Q: The target is the ChsH2 C-terminal OB-fold domain-containing protein from Betaproteobacteria.

Target sequence: MTTISIQRNEQPHHQPLPPVAPDLFQALPDQSGLVGAYCCQCERHFFPLINQCSSCYGPLERRLFGERGNIYSWTVVRTKAPFALPEPYAVGYIDLADLPLRVFCLLDPEATADLTVGAAVSLKAMSLGVNASGAPCVRPVYCLTREAA

Starting antibody Fv, numbered sequentially along each chain: VH: DVQLQESGPSLVKPSQTLSLTCSVTGDSVSSDHWSWIRKFPGNRLEYMGYVNDDGLAYYNPSLKSRISITRDTSKNQYYLDLNSVTTEDTATYYCANIKKNYWGQGTLVTVSA VL: DIVLTQSPATLSVTPGNSVSLSCRASQSVSEYLHWYQQKSHESPRLLIKYAKFLESGIPSRFRGRGRGTRFRLSINSVETEDFGMYFCQQRYDLPRTFGGGTKLEIK

The predicted pose of the binder on its target:
Amino acid sequence: MTTISIQRNEQPHHQPLPPVAPDLFQALPDQSGLVGAYCCQCERHFFPLINQCSSCYGPLERRLFGERGNIYSWTVVRTKAPFALPEPYAVGYIDLADLPLRVFCLLDPEATADLTVGAAVSLKAMSLGVNASGAPCVRPVYCLTREAA
Amino acid sequence: DVQLQESGPSLVKPSQTLSLTCSVTGDSVSSDHWSWIRKFPGNRLEYMGYVNDDGLAYYNPSLKSRISITRDTSKNQYYLDLNSVTTEDTATYYCANIKKNYWGQGTLVTVSA
Amino acid sequence: DIVLTQSPATLSVTPGNSVSLSCRASQSVSEYLHWYQQKSHESPRLLIKYAKFLESGIPSRFRGRGRGTRFRLSINSVETEDFGMYFCQQRYDLPRTFGGGTKLEIK
Repeated sequence: MTTISIQRNEQPHHQPLPPVAPDLFQALPDQSGLVGAYCCQCERHFFPLINQCSSCYGPLERRLFGERGNIYSWTVVRTKAPFALPEPYAVGYIDLADLPLRVFCLLDPEATADLTVGAAVSLKAMSLGVNASGAPCVRPVYCLTREAA
Repeated sequence: DVQLQESGPSLVKPSQTLSLTCSVTGDSVSSDHWSWIRKFPGNRLEYMGYVNDDGLAYYNPSLKSRISITRDTSKNQYYLDLNSVTTEDTATYYCANIKKNYWGQGTLVTVSA
Repeated sequence: DIVLTQSPATLSVTPGNSVSLSCRASQSVSEYLHWYQQKSHESPRLLIKYAKFLESGIPSRFRGRGRGTRFRLSINSVETEDFGMYFCQQRYDLPRTFGGGTKLEIK
């Protein structure tokens, strides 16, 4: 489904847009972050959520993390964008501020000229593109932090 | 056999940086998590943080602005730097791999003028 | 941070008697509670992992039990080598935390 309505359907019926996928992130006013897993035995964090620790195969605890981080690497993708994402769009690896975990995620497509290694970023839920059903959705995106600006 | 050995100064002045080395033999610091723990006078233990197999570190939030944990895989060592120390940082410092239950013998560091 | 409260702070016992040490967590740590012994001038020695499993090489007179917020370490027939400090540690959440310790001393 190719539609101009993605931009205008951000808040089409005064209903919040659904997340792009279940159990990927939360964007509540008092609870925001990526949804991942923690192995208490291995002291290992995982993103996205998985069912068993890849090291010990033991049980995992669900955790919310990654509100802030720093850009490790980034690129601007100028080829055909999937899921009606902006052309071009940006992606990168983020070193999380409070955990020793590097995650791959979208970066703010409006900030491509300002992206640099080491820049401070904060996780936002943004209306970008469509989900697998072709419906408008929100995605987790790392945006340059207002404090750094 | 795996051995961990702490080394560094036993006396540090207030406001200086406390720097310790953990030398590891029998295992590689490039794999698994390698931690620092300290024991204060009065027997209180504090988990300070670790460096993981990707070279990324976790720091106890109580220390985050002052602590750095790094490694040198070519020397098979990892390090603790604690900035701006006070007398309250006087403690016995241990390097450890908690998951594998390896502990160094500990080194007493006194912070005093 | 998850606070671990150990009681009693000091426990005096005659060798041959049995004792029980308490560790209470400020929130559930499930089964991720471990017990250490530390004697003067030694590194911590792991005794019990995951609340109830004996570490290899630890005498069977040591026994752990509990889950959630309340844990106990028992020592049946205390021997002279058992005197020293005992610490619980939670591994449920970061930062990992220790209890304040129980000193086991000769009566």

All structures and binding outcomes here are computed from modelled interfaces, not measured.

What does light-chain E31K do?

A: E31, in CDR-L1, has no stable contact with the target. The mutation is predicted to improve binding and enters the working design. The lysine finds no steady partner either, so contacts do not explain the gain.

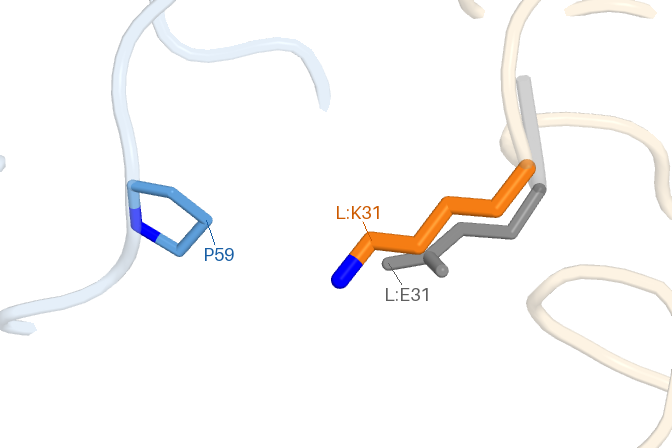
Light-chain E31K near target P59, with the old side chain gray, the new one orange and target residues blue. Dashes in these pictures mark polar contacts in a single prediction; the text counts only contacts that most of the models share.

Q: What about heavy-chain Y58N, in CDR-H2?

A: Y58 rests against target P100. Computed binding goes down, so tyrosine stays. Asparagine still reaches P100, but heavy-chain Y47 and Y50 lose hydrogen bonds to target E43. A small polar group probably covers proline less well than an aromatic ring.

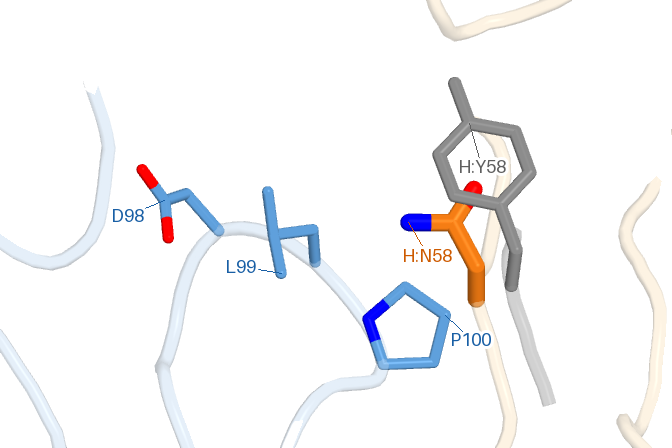
Heavy-chain Y58N with target D98, L99 and P100.

Q: And light-chain L94W?

A: This CDR-L3 leucine lies against target Y38 and E43. The variant is a far poorer predicted binder and is dropped. The model cannot place it confidently, perhaps because tryptophan is too bulky here.

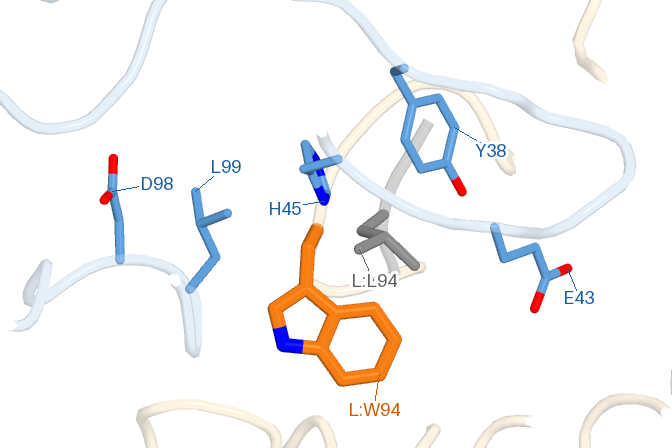
Light-chain L94W with target Y38, E43, H45, D98 and L99.

Q: How does heavy-chain D53V fare?

A: D53, in CDR-H2, forms a salt bridge with target R44. Computed binding hardly moves, and the working design stands. Valine makes no lasting contact, which suggests the bridge contributes little.

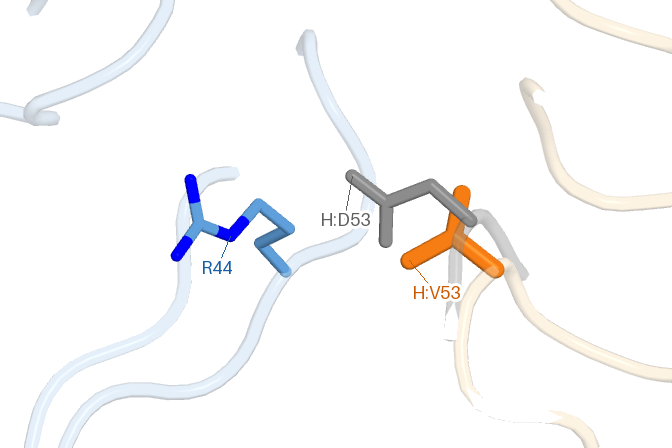
Heavy-chain D53V with target R44.

Q: What happens with light-chain Y32F+Y92W+R96Y?

A: Y32, in CDR-L1, touches target C40. In CDR-L3, Y92 lies against target E61 and R63, its backbone hydrogen-bonding to R63, while R96 salt-bridges target E43 and hydrogen-bonds to the C40 backbone. The combination is expected to hurt greatly and is set aside. No reliable pose emerges. Removing the positive charge beside E43 is a plausible cause, but no mutation is isolated.

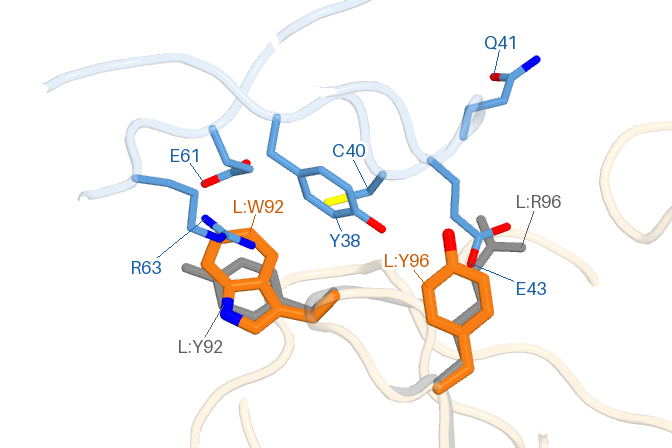
Light-chain Y92W+R96Y, laid onto the earlier design's pose, with target Y38, C40, Q41, E43, E61 and R63.

Q: What about light-chain R91H?

A: R91, in CDR-L3, only grazes target Y38 and C40. Predicted binding is about level, so arginine remains. Histidine hydrogen-bonds to target E43 and the C40 backbone, while heavy-chain Y47 and Y50 lose their bonds to E43. The gains and losses may cancel.

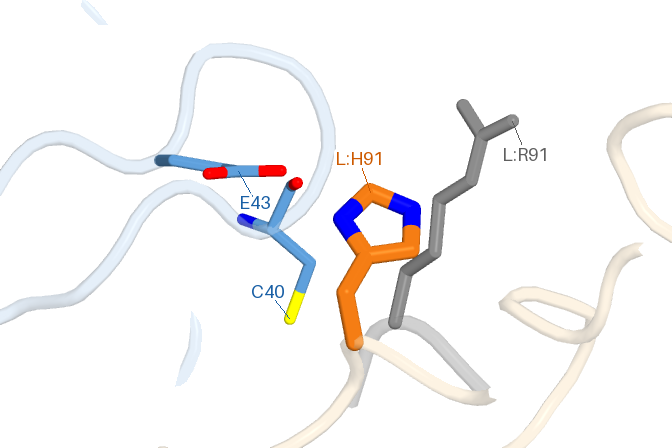
Light-chain R91H with target C40 and E43.

Q: And light-chain Y32K?

A: The tyrosine sits against target C40. This variant is much less likely to bind, by the model, and is discarded. Lysine still touches C40, but heavy-chain Y47 and Y50 lose contacts with target E43, as does light-chain Y50 with target Q41. A charged side chain may suit this cysteine surface poorly.

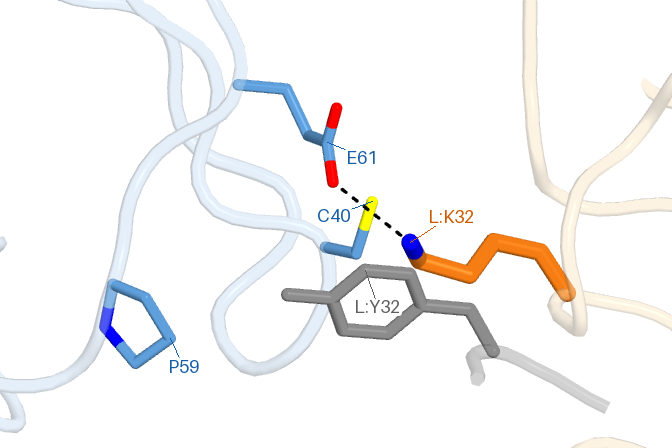
Light-chain Y32K with target C40, P59 and E61.

Q: What does light-chain Y50K change?

A: Y50, in CDR-L2, leans on target Q41 and hydrogen-bonds to it. Computed binding stays much the same, and tyrosine is retained. Lysine merely brushes Q41, so that contact seems dispensable.

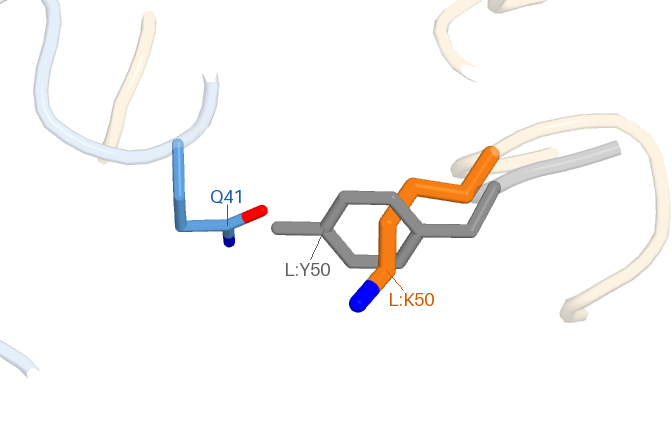
Light-chain Y50K with target Q41.

Q: How about light-chain D93P?

A: D93, in CDR-L3, salt-bridges target R63. The mutation is predicted to impair binding and is not kept. Proline has no stable partner, and contacts around target E43 rearrange. The lost charge pair, a stiffer loop or both may be responsible.

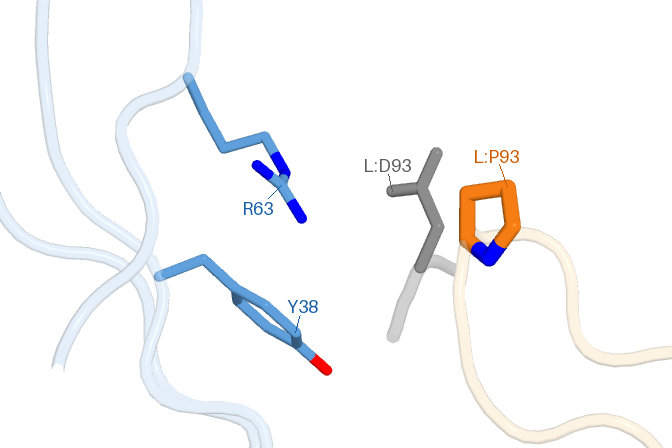
Light-chain D93P with target Y38 and R63.

Q: And light-chain Y92F?

A: Y92 covers target E61 and R63, with a backbone hydrogen bond to R63. The variant is an equally good predicted binder, leaving the working design unchanged. Phenylalanine preserves these contacts, so the hydroxyl appears unnecessary.

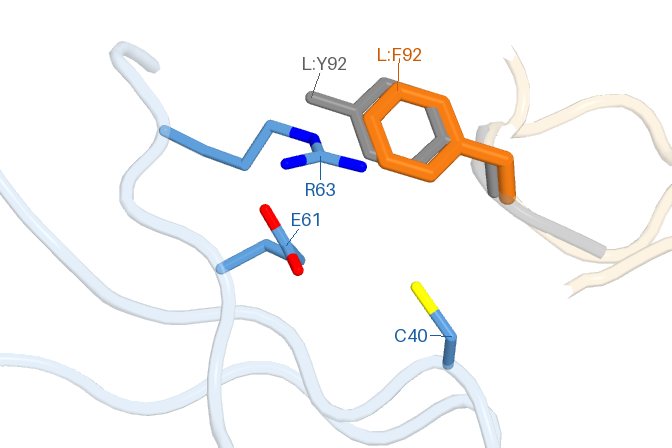
Light-chain Y92F with target C40, E61 and R63.

Q: What comes of heavy-chain L56A?

A: This CDR-H2 leucine touches target P100. Little changes in computed binding, and leucine stays. Alanine still reaches the proline, suggesting that a small nonpolar group is enough.

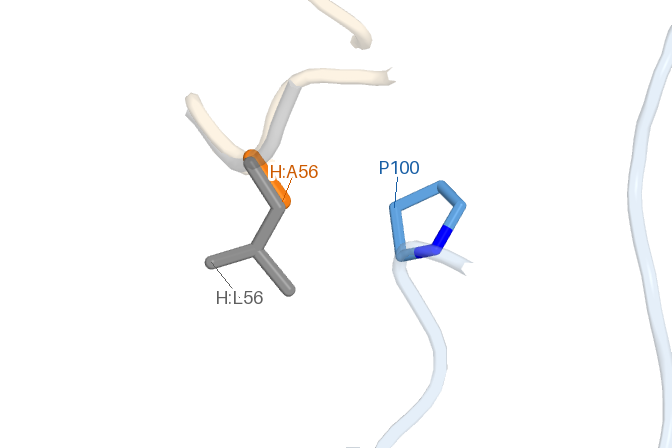
Heavy-chain L56A with target P100.

Q: What about heavy-chain D53S+Y58L with light-chain Y50F?

A: D53 pairs with target R44, Y58 rests on target P100, and light-chain Y50 touches and hydrogen-bonds to target Q41. Computed binding falls sharply, so none is kept. Serine has no steady contact, leucine meets L99 and P100, and phenylalanine touches Q41 without the bond. Heavy-chain H33, Y47 and Y50 also lose contacts with target E43. Since other substitutions at heavy-chain 53 and light-chain 50 are neutral, suspicion falls on Y58L, though it is not tested alone.

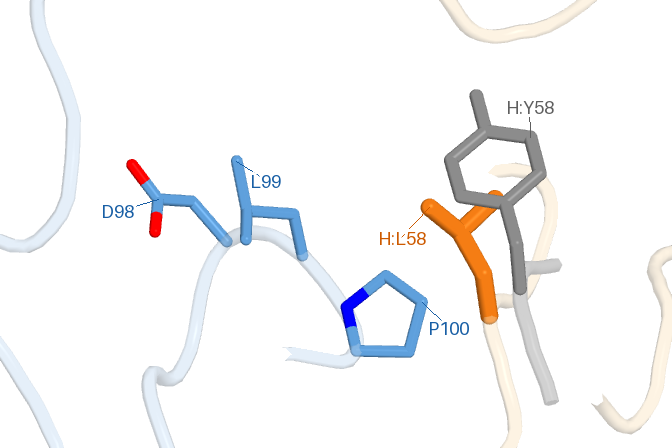
Heavy-chain Y58L with target D98, L99 and P100.

Q: And heavy-chain K99R?

A: K99, in CDR-H3, lies against target C42. The mutation is expected to help and joins the working design. Arginine keeps that contact, and its broad, flat tip may fit better, though the contacts give no clear explanation. The hydrogen bonds from heavy-chain Y47 and Y50 to target E43 disappear here too, so their loss alone is unlikely to explain the earlier setbacks.

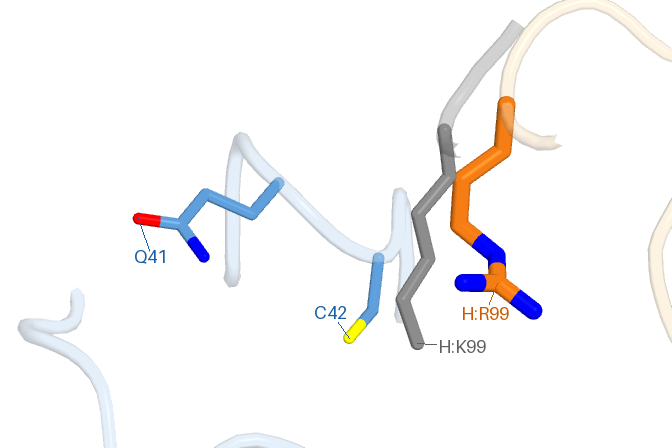
Heavy-chain K99R with target Q41 and C42.

Q: What does heavy-chain H33N with light-chain Y32V+L94E do?

A: H33, in CDR-H1, touches target E43, and Y32 touches target C40. L94 now only skims target Y38, E43, H45 and L99. This is a better predicted binder, and all three mutations carry forward. Asparagine hydrogen-bonds to the E43 backbone, valine keeps the C40 contact, and glutamate just brushes H45 and L99. Heavy-chain R99 also reaches E43, and light-chain Y50 bonds to the C40 backbone. These backbone bonds may help, but the credit cannot be divided among the mutations.

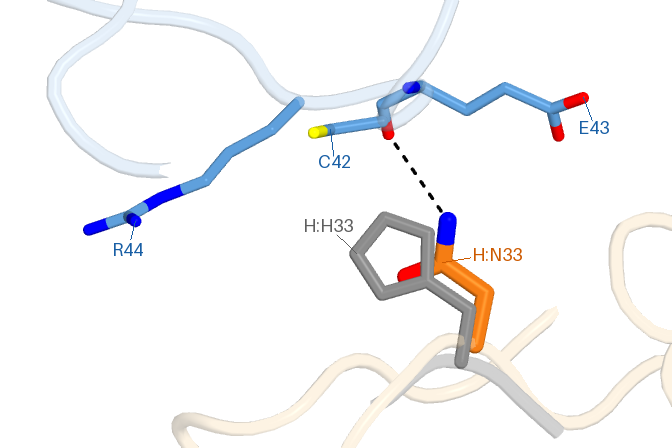
Heavy-chain H33N with target C42, E43 and R44.

Q: And heavy-chain N33S+R99Y with light-chain R91G?

A: N33 bonds to the target's E43 backbone, and R99 touches C42 and E43. R91 now salt-bridges E43 and hydrogen-bonds through its backbone to target Y38. The variant is far less likely to bind, by the model, and is rejected. Its position on the target is uncertain. Stripping two arginines from around a glutamate may be costly, although the individual effects are unknown.

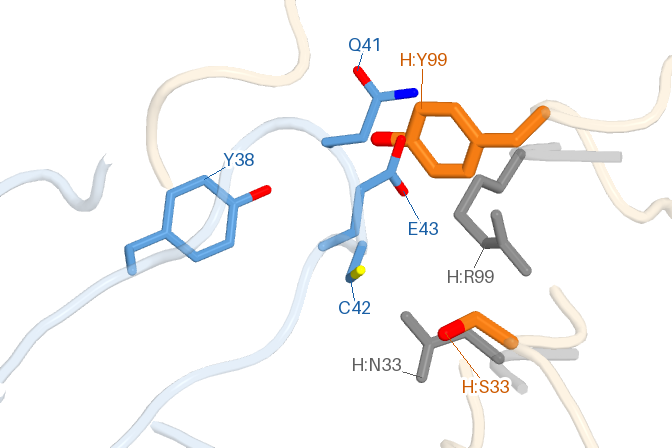
Heavy-chain N33S+R99Y, laid onto the earlier design's pose, with target Y38, Q41, C42 and E43.

Q: Which design is best overall?

A: The one with heavy-chain H33N+K99R and light-chain E31K+Y32V+L94E. It is a far better predicted binder than the start, with a confidently modelled interface.

Final sequence: VH: DVQLQESGPSLVKPSQTLSLTCSVTGDSVSSDNWSWIRKFPGNRLEYMGYVNDDGLAYYNPSLKSRISITRDTSKNQYYLDLNSVTTEDTATYYCANIRKNYWGQGTLVTVSA VL: DIVLTQSPATLSVTPGNSVSLSCRASQSVSKVLHWYQQKSHESPRLLIKYAKFLESGIPSRFRGRGRGTRFRLSINSVETEDFGMYFCQQRYDEPRTFGGGTKLEIK

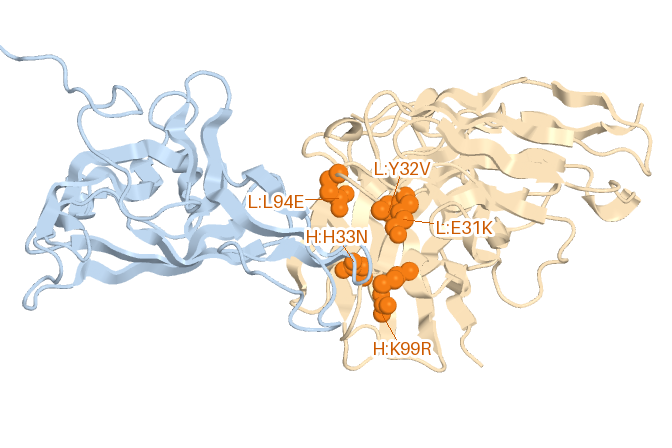
The final complex, with the target pale blue, the binder pale orange and side chains that differ from the start as orange spheres.

Q: What does this target want from a binder?

A: The predictions favor positive and polar groups around target E43: light-chain R91 and R96 for salt bridges, heavy-chain N33 for the backbone, and heavy-chain R99 across C42 and E43. At target C40 they favor an uncharged residue, valine or tyrosine, at light-chain 32.

Target P100 is held by heavy-chain Y50, N52, L56 and Y58, with the aromatic ring preferred at 58. Target E61 and R63 suit an aromatic at light-chain 92 and aspartate at 93. Lysine is favored over glutamate at light-chain 31, for unclear reasons, while heavy-chain 53 and 56 and light-chain 50 each tolerate a single substitution.

The predictions argue against tryptophan at light-chain 94, lysine at light-chain 32, proline at light-chain 93, asparagine at heavy-chain 58, and combinations that remove arginines from around target E43.